User: The target is large ribosomal subunit protein uL13 from Nitrososphaerota, and the binder is a small designed protein.
Target sequence: MAHLIAEDVVVVDGSGHRLGRLASKVAKMLLSGRRVVVVNAERVLVTGTKEAILERYLKLIGRTWYSSIEEPQVWYPRRPERILWYTIARMLPRKKQKGREALSRLRVYSGVPEGLEKTSFTRFEDALHRSGISRSGRVVRTLTLAELSELLKGGGLQ
Starting binder, the first baseline: MVEEFAEEFKKIKTAEEFLEFAKSFVEYLKEKVKSGELKFSEDLYDLVDAVFYLGNEFLWLVLGDKELTDKIWDVTDDLEDAIKEYNKKKLQ

Co-folded model of the target and the binder:
């Protein structure tokens, strides 16, 4: 716990942030040498319909949602904190020492771990999701990483 | 066998113990991927997640110790590689 509140540690509240935008901000901070703790990973948002989000995620891991396979046979991150961690990791040069060191400075949690409840949280205004209607007039739909996690555990789109 | 690994996982307290465990676990997974016998139960999913999570915890705790950090990354990279090979075979 002491390491989570040491000097040069930034505690980021993931709530309400768009996944890709948040991940980009965190990756930049890690590369600059900052230690980053992200909390409330389950409240991070992905834009799109359930179907679109699942299709993109499953395509990333090489699955299609049209499969009639009675059980998924592949392993993939499905907990919110792991989904966020891998999203950040994909933005870093993981095969190089610099990228490995940057990732070693990252911790990601669902909820708020003990000892951080009273910490001042950082938010990135330009990475927060703003409710609204797209240029085409459609309502912009979102899913939390908690909801995505449940879809992944429950075998898809019922 | 997954139950045996899960029990040993609970005993890990140091980065060195993690490394010994993770090397054995990766060896097991690679053997089962090669033989085609690996099946991801919920318990195995949870254990793989737990191993990655604990590796990240030790990376944070031992940051600055280059030898330990490199060893932890090497074994977690090997774990990722074993998982990728498994996924590749399943997505034929």
């Amino acid at each position: 716990m002491a390491h989570l509140i040491a000097e040069d540690v930034v505690v980021v509240d993931g709530s309400g942030h768009r996944l890709g935008r948040l991940a980009s901000k965190v990756a930049k901070m890690l590369l600059s040498g900052r230690r980053v703790v992200v909390v409330n990973a389950e409240r991070v948002l992905v834009t799109g319909t359930k179907e679109a989000i699942l299709e993109r995620y499953l395509k990333l891991i090489g699955r299609t949602w049209y499969s009639s396979i009675e059980e998924p046979q592949v392993w993939y991150p499905r907990r919110p904190e792991r989904i966020l961690w891998y999203t950040i990791a994909r933005m870093l040069p993981r095969k190089k020492q610099k990228g490995r060191e940057a990732l070693s400075r990252l911790r990601v949690y669902s909820g708020v771990p003990e000892g951080l409840e009273k910490t001042s949280f950082t938010r990135f205004e330009d990475a927060l999701h703003r409710s609204g209607i797209s240029r085409s007039g459609r309502v912009v739909r979102t899913l939390t990483l908690a909801e995505l996690s449940e879809l992944l555990k429950g075998g898809g789109l019922q | 066998m997954v139950e045996e690994f899960a029990e040993e996982f609970k005993k890990i307290k140091t980065a060195e113990e993690f490394l010994e465990f993770a090397k054995s676990f990766v060896e097991y997974l690679k053997e089962k991927v090669k033989s085609g016998e690996l099946k991801f139960s919920e318990d195995l999913y949870d254990l793989v997640d737990a191993v990655f999570y604990l590796g990240n915890e030790f990376l944070w705790l031992v940051l600055g110790d280059k030898e330990l950090t490199d060893k932890i990354w090497d074994v977690t990279d090997d774990l990722e590689d074993a998982i990728k090979e498994y996924n590749k075979k399943k997505l034929q």

Advisor: Every structure and every outcome discussed here is computed by a prediction model; none has been tested in the laboratory.

User: Tyr53 sits in the binder's helix 3. If Tyr53Leu went into the binder, would the complex with the target be more or less stable?

Advisor: About equally stable, by prediction, so the baseline stays. Tyr53 only comes near the target's Val108 and Tyr109, while Leu53 packs against the target's Arg79, Glu81 and Arg82. Elsewhere, the binder's Asp46 loses its salt bridge with Arg79, and Trp60 and Leu61 lose their packing on His3. The gains and losses may roughly cancel.

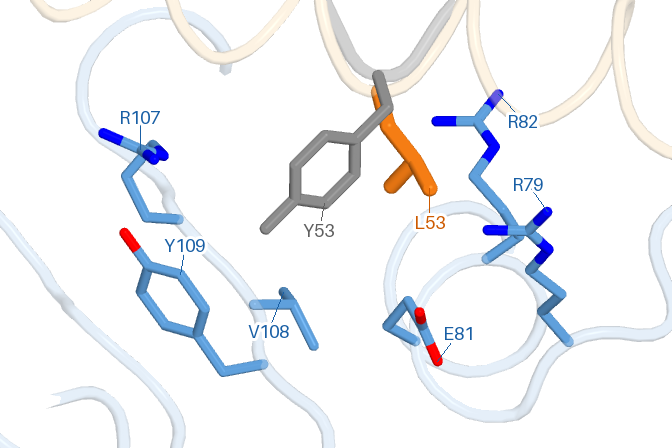
Close-up of Tyr53Leu, with the old side chain gray, the new one orange, and the target's Arg79, Glu81, Arg82, Arg107, Val108 and Tyr109 blue. Dashes in these pictures mark polar contacts in a single prediction; the text goes by what most predictions agree on, which may be fewer bonds.

User: Next is Asn56Phe, also in helix 3. Rank it against the baseline: which binds the target more strongly?

Advisor: The baseline is predicted to bind more strongly, and it is kept. Both Asn56 and Phe56 pack on the target's Trp85, so the larger ring adds no new partner. Asp49 gains contact and a salt bridge with Arg82, but Asp46 loses its salt bridge with Arg79 and Tyr86 its packing on Val74. Phenylalanine's bulk may be poorly accommodated here.

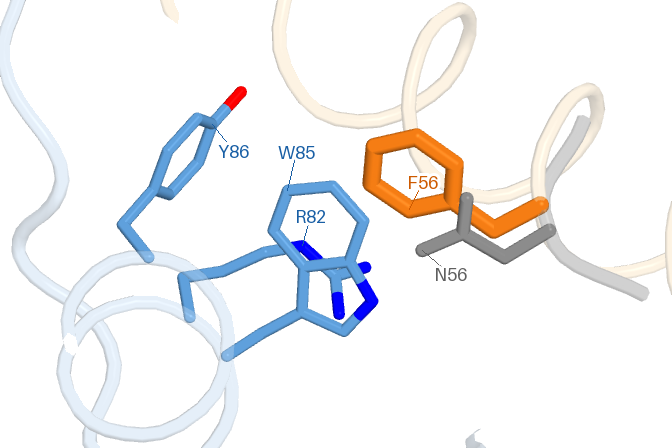
Close-up of Asn56Phe with the target's Arg82, Trp85 and Tyr86.

User: Claim: the Leu59Ile candidate and the baseline bind the target about equally. True or false?

Advisor: True, about equally, as far as the model can tell; the baseline does not change. In helix 3, Leu59 packs on the target's Ser104, and Ile59 does the same. Leu63 gains packing on Arg35 and Ser104, and Asp70 a salt bridge with Arg100, while Glu57 loses packing on Arg107, and Trp60 and Leu61 theirs on His3. The two side chains are alike in size and greasiness, which probably explains the tie.

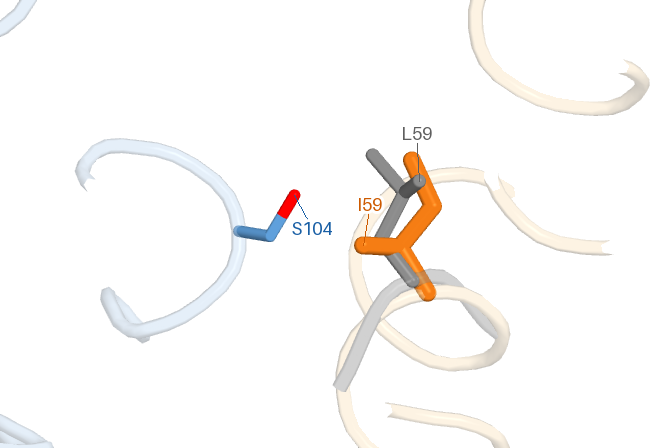
Close-up of Leu59Ile with the target's Ser104.

User: Asp77 is in helix 4. With Asp77Gln, is binding to the target tightened or loosened?

Advisor: Loosened, according to the prediction, so Asp77 remains in the baseline. It forms a salt bridge with the target's Arg100, whereas Gln77 makes no steady contact with the target. Trp73 also loses its packing on Trp85, though Asn56 gains a hydrogen bond to the backbone of Leu106. The likely cause is charge: glutamine is polar but neutral, so it cannot pair with arginine as aspartate does.

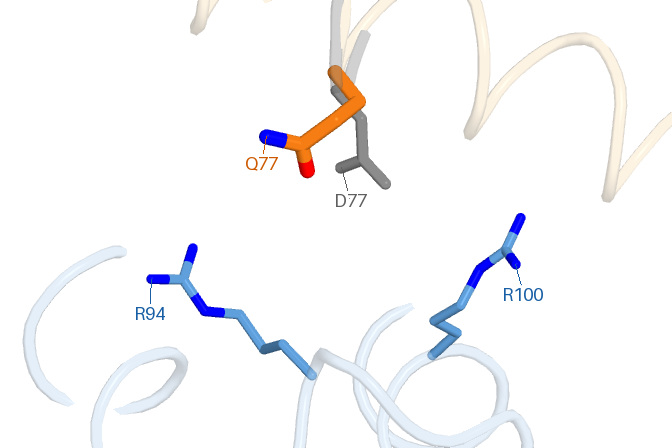
Close-up of Asp77Gln with the target's Arg94 and Arg100.

User: Lys90 lies near the end of helix 4. After Lys90Ala, does the binder attach to the target better than before?

Advisor: Yes, it is predicted to attach better, and Lys90Ala is carried into the baseline. Lys90 packs on the target's Gln73; Ala90 merely sits close to Pro72, Gln73 and Val74. Contacts alone therefore don't explain the gain. One possibility is that a positive charge is unhelpful against a target surface so rich in arginine.

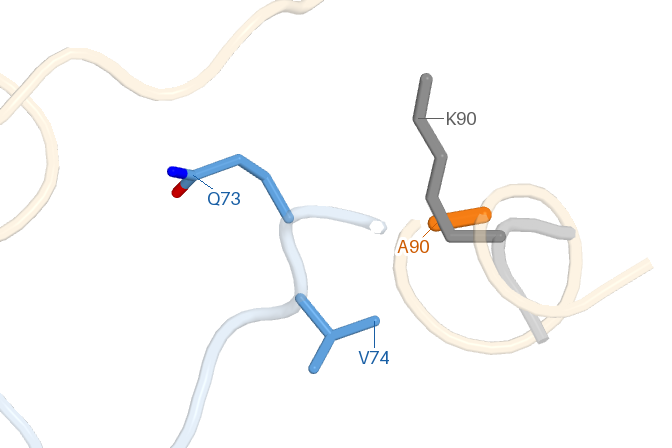
Close-up of Lys90Ala with the target's Gln73 and Val74.

User: Ala50, in helix 3, has no steady contact with the target. Give a verdict on Ala50Asp: tighter, looser or same binding?

Advisor: Looser, in the model's estimate; the baseline keeps Ala50. Asp50 does form a salt bridge with the target's Arg79. However, Trp73 loses its packing on Trp85, and Asp74 its salt bridge with Arg100. The new charge pair apparently doesn't repay those losses.

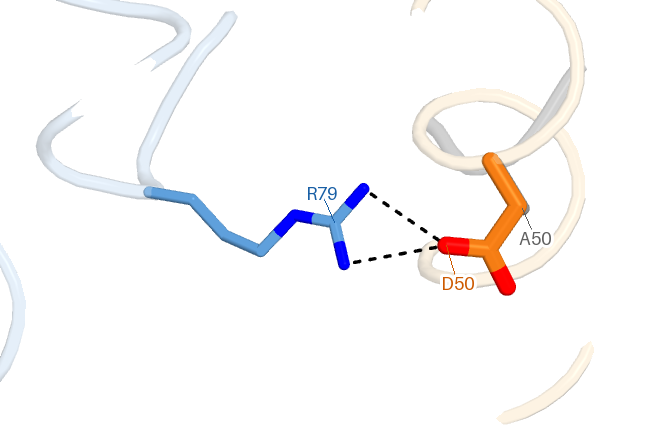
Close-up of Ala50Asp with the target's Arg79.

User: Back to position 53. If Tyr53Asp went into the binder, would the complex be more or less stable?

Advisor: More stable, by prediction, and Tyr53Asp joins Lys90Ala in the baseline. Tyr53 lies near the target's Arg82, Arg107, Val108 and Tyr109 without engaging them firmly. Asp53 forms salt bridges with both Arg79 and Arg82. Asp49 also gains a hydrogen bond to Trp75, and Asp70 a salt bridge with Arg100, while Tyr86 loses its packing on Gln73. A negative charge facing two arginines is the probable advantage, one that leucine could not offer.

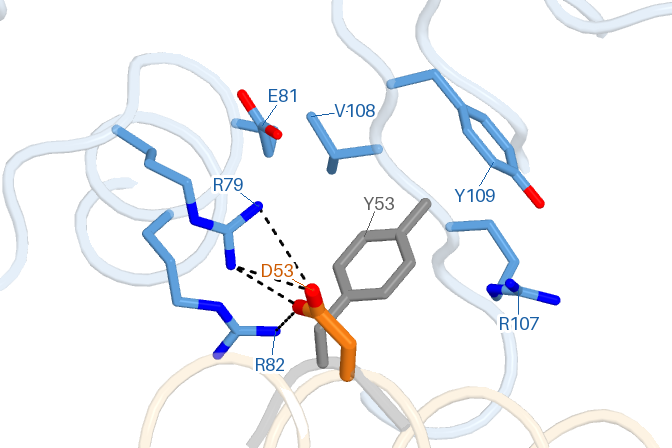
Close-up of Tyr53Asp with the target's Arg79, Glu81, Arg82, Arg107, Val108 and Tyr109.

User: Phe40 is in a loop of the binder. Rank Phe40Met against the baseline: which binds the target more strongly?

Advisor: Neither; the model sees them as equivalent, and the baseline stands. Phe40 packs on the target's Trp75, and Met40 keeps that contact and adds Gln73. Around it, Tyr45 gains a backbone hydrogen bond to Trp75, and Asp49 trades its hydrogen bond to Trp75 for a salt bridge with Arg82. Asp70 loses its salt bridge with Arg100, and Tyr86 its packing on Val74. Either large hydrophobic side chain seems able to cover Trp75.

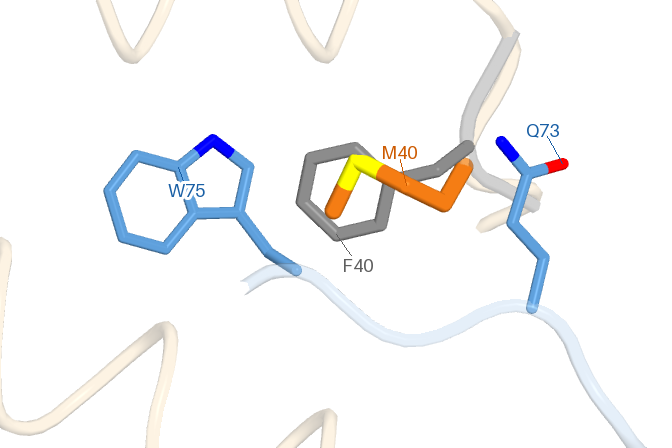
Close-up of Phe40Met with the target's Gln73 and Trp75.

User: Consider Ala50Asp again, now with Asp53 and Ala90 in the baseline. Claim: the two bind the target about equally. True or false?

Advisor: True, about equally, on the prediction, so Ala50 stays. Asp50 again forms a salt bridge with the target's Arg79. Asp46 also gains a salt bridge and a backbone hydrogen bond to Arg79, and Phe52 packs on Arg82. Against that, Asp49 loses its hydrogen bond to Trp75, Asp70 its salt bridge with Arg100, and Trp73 its hydrogen bond to Arg100's backbone. Another acid at Arg79 appears to be offset by losses elsewhere.

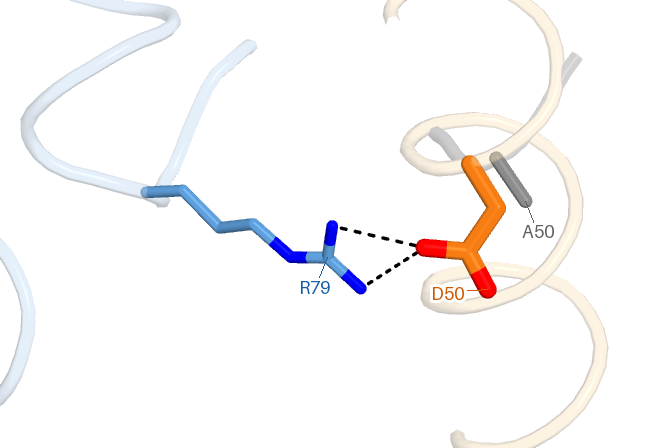
Close-up of Ala50Asp, in the newer baseline, with the target's Arg79.

User: With Asn56Tyr, is binding to the target tightened or loosened?

Advisor: Loosened, and by a large margin in the prediction; the baseline keeps Asn56. There, Asn56 hydrogen-bonds to the target's Arg82 and packs on Trp85. Tyr56 keeps only the packing. Tyr45 gains packing on Tyr76, and Asp49 a backbone hydrogen bond to Arg82, but Asp70 loses its salt bridge with Arg100. As with phenylalanine, a bulky ring seems ill suited to this position.

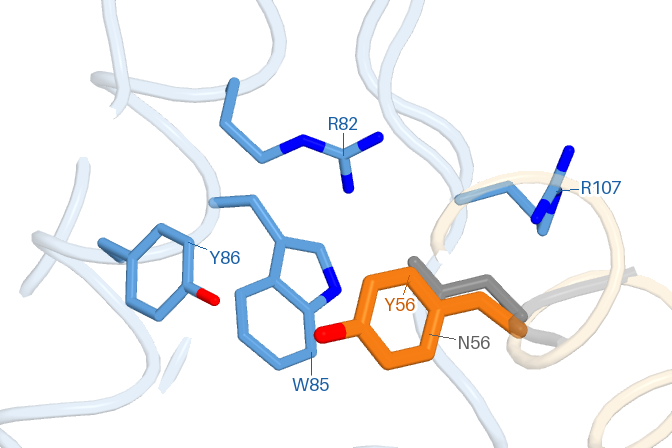
Close-up of Asn56Tyr with the target's Arg82, Trp85, Tyr86 and Arg107.

User: Val48 is in helix 3. After Val48Ile, does the binder attach to the target better than before?

Advisor: No, about as before, the model suggests, and the baseline is unaltered. Val48 and Ile48 both pack on the target's Trp75. Tyr86 gains packing on Gln73, while Phe40 loses its packing on Trp75 and Asn56 its hydrogen bond to Arg82. Isoleucine is just a slightly larger hydrophobic side chain, so a small effect is plausible.

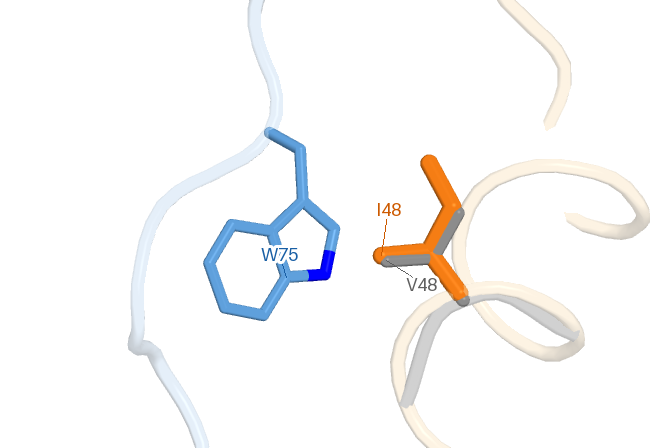
Close-up of Val48Ile with the target's Trp75.

User: Give a verdict on Glu57Pro, in the middle of helix 3: tighter, looser or same binding?

Advisor: Looser, with a large predicted drop; Glu57 is retained. In the baseline it packs on the target's Arg107. With Pro57, the model cannot place the binder with confidence, so there are no new contacts to interpret. Proline generally disrupts the interior of a helix, and this helix carries much of the interface, which probably accounts for the result.

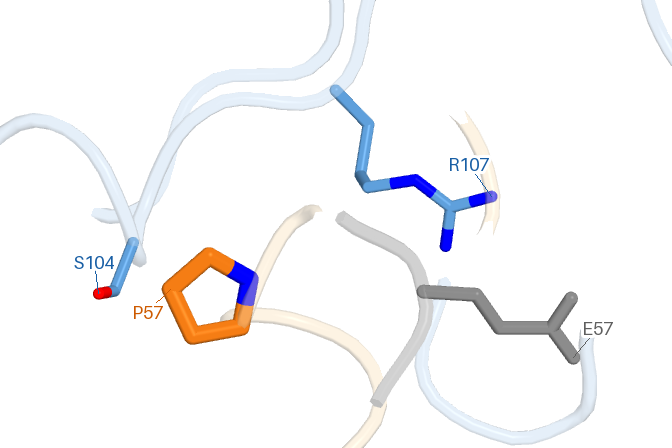
Close-up of Glu57Pro, laid onto the earlier design's pose, with the target's Ser104 and Arg107.

User: Tyr86 is in helix 4. If Tyr86Asn went into the binder, would the complex be more or less stable?

Advisor: About equally stable, the prediction says, and the baseline remains. Tyr86 hydrogen-bonds to the backbone of the target's Gln73 and packs on Val74. Asn86 keeps the hydrogen bond but loses the packing. Both side chains are polar, and the shared hydrogen bond may be what matters more here.

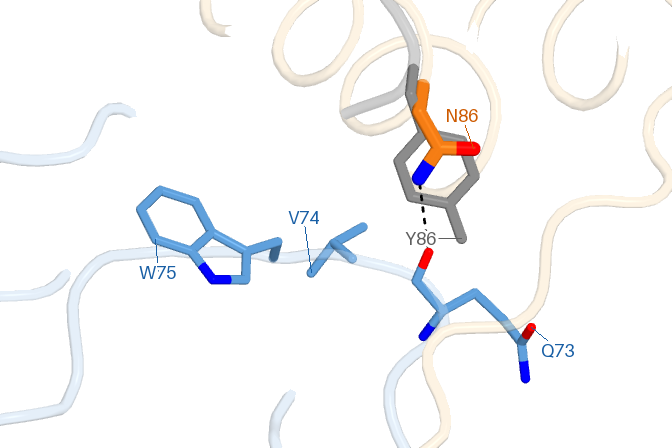
Close-up of Tyr86Asn with the target's Gln73, Val74 and Trp75.

User: Rank Leu59Tyr against the baseline: which binds the target more strongly?

Advisor: The baseline, by a wide predicted margin, so Leu59 stays. Leu59 packs on the target's Ser104. With Tyr59, the model finds no binding arrangement it trusts, leaving no contacts to compare. Isoleucine, close to leucine in size, was tolerated here; tyrosine is larger and carries a polar group, so it may not fit.

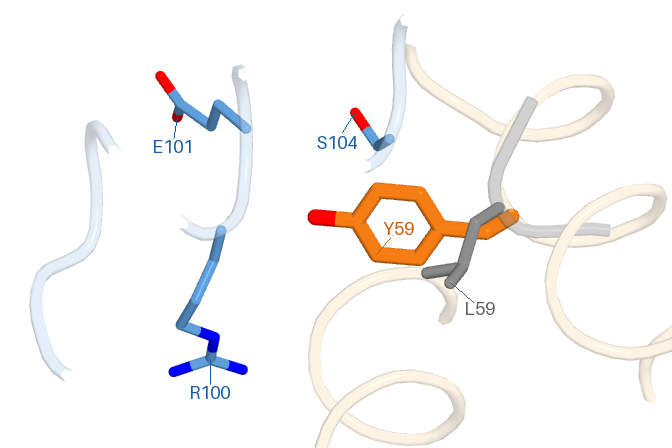
Close-up of Leu59Tyr with the target's Arg100, Glu101 and Ser104.

User: Claim: the Asp77Trp candidate and the baseline bind the target about equally. True or false?

Advisor: False; the candidate is predicted to bind far worse, and Asp77 is kept. Its salt bridge with the target's Arg100 disappears, and Trp77 packs on Arg94 and Lys95 instead. Tyr86 gains packing on Gln73, but Asn56 loses its hydrogen bond to Arg82. Like glutamine, tryptophan lacks the negative charge that seems to count here.

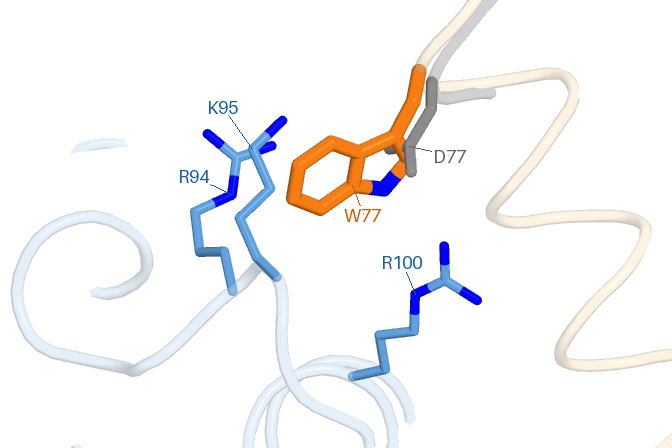
Close-up of Asp77Trp with the target's Arg94, Lys95 and Arg100.

User: Leu91 is at the tail of helix 4. With Leu91Met, is binding to the target tightened or loosened?

Advisor: Seemingly neither, in the model's view, and the baseline holds. Leu91 packs on the target's Val74; Met91 does too, and also reaches Gly62. Meanwhile Tyr86 loses its packing on Val74. Swapping one hydrophobic side chain for another of similar size probably changes little.

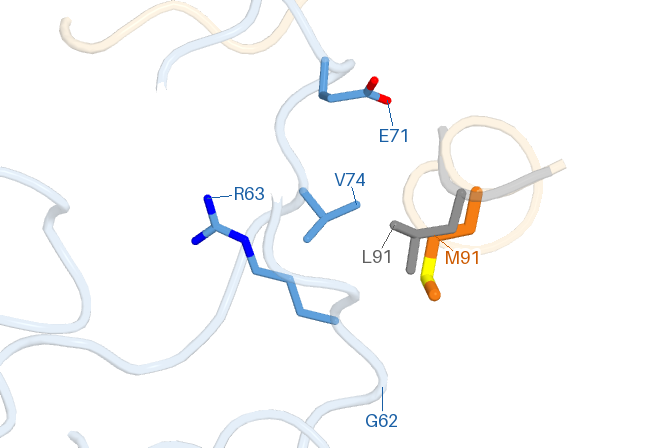
Close-up of Leu91Met with the target's Gly62, Arg63, Glu71 and Val74.

User: Asp49 is in helix 3. After Asp49Gln, does the binder attach to the target better than before?

Advisor: No, it is expected to attach less well, so Asp49 stays. Asp49 packs on the target's Arg79, forms a salt bridge with it, and hydrogen-bonds to Trp75. Gln49 only packs on Trp75. Asn56 also loses its hydrogen bond to Arg82, and Asp70 its salt bridge with Arg100. Losing the negative charge opposite arginine is the likeliest reason.

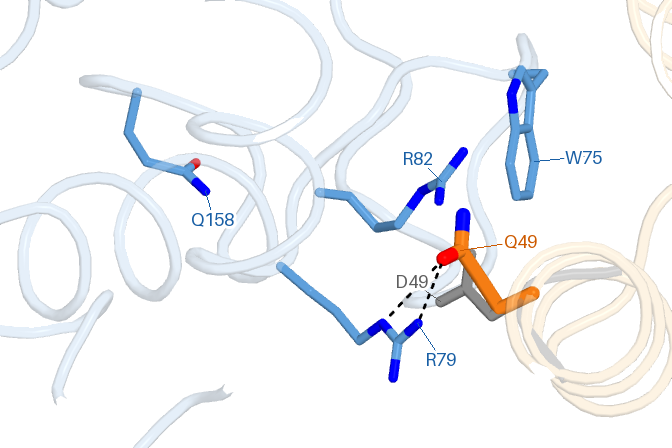
Close-up of Asp49Gln with the target's Trp75, Arg79, Arg82 and Gln158.

User: Give a verdict on Tyr45Glu, in helix 3: tighter, looser or same binding?

Advisor: Looser, as predicted, and the baseline keeps Tyr45. Tyr45 packs on the target's Trp75 and Arg78 and hydrogen-bonds to the backbone of Tyr76. Glu45 retains the packing and gains a salt bridge with Arg78, but Glu42 loses its own salt bridge with that arginine. Phe52 gains packing on Arg82, while Asn56 loses its hydrogen bond there. The new acid seems largely to replace a charge pair that already existed, at the cost of an aromatic ring.

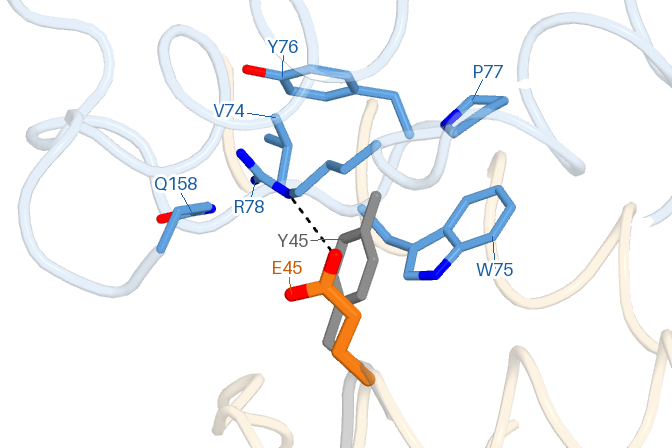
Close-up of Tyr45Glu with the target's Val74, Trp75, Tyr76, Pro77, Arg78 and Gln158.

User: Which design is the overall best, and how does it compare with the start?

Advisor: It is the baseline carrying Lys90Ala and Tyr53Asp. It is predicted to bind far more strongly than the starting design, and the model is confident of its interface.
Final binder: MVEEFAEEFKKIKTAEEFLEFAKSFVEYLKEKVKSGELKFSEDLYDLVDAVFDLGNEFLWLVLGDKELTDKIWDVTDDLEDAIKEYNKKALQ

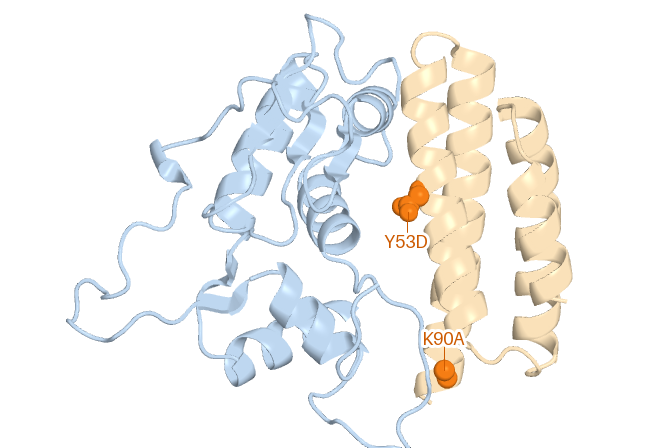
The whole final complex, with the target pale blue, the binder pale orange, and the side chains that differ from the start, Asp53 and Ala90, as orange spheres.

User: What, then, does this target want from a binder?

Advisor: The predictions favor acids placed opposite its arginines. In helix 3, Asp49 and Asp53 face Arg79, with Asp53 also reaching Arg82; in helix 4, Asp77 pairs with Arg100. Neutral replacements at 49 and 77 are predicted to weaken binding. More acid is not automatically better, though: Asp50 comes out worse in one baseline and level in another, and Glu45 comes out worse.

Around the target's Trp75, hydrophobic side chains suit positions 40 and 48, where similar ones are interchangeable, and Tyr45 is preferred to glutamate. Position 91 likewise accepts leucine or methionine. Position 59 wants a leucine or isoleucine, not tyrosine. Position 56 favors asparagine over bulky rings, and position 86 accepts tyrosine or asparagine. At position 90, alanine is favored over lysine, though the reason is uncertain.

Trp60 and Trp73 make many of the modelled contacts, but no replacement tests them. The clearest things to avoid are proline within helix 3, large aromatics at 56 and 59, and the loss of an acid that already pairs with an arginine.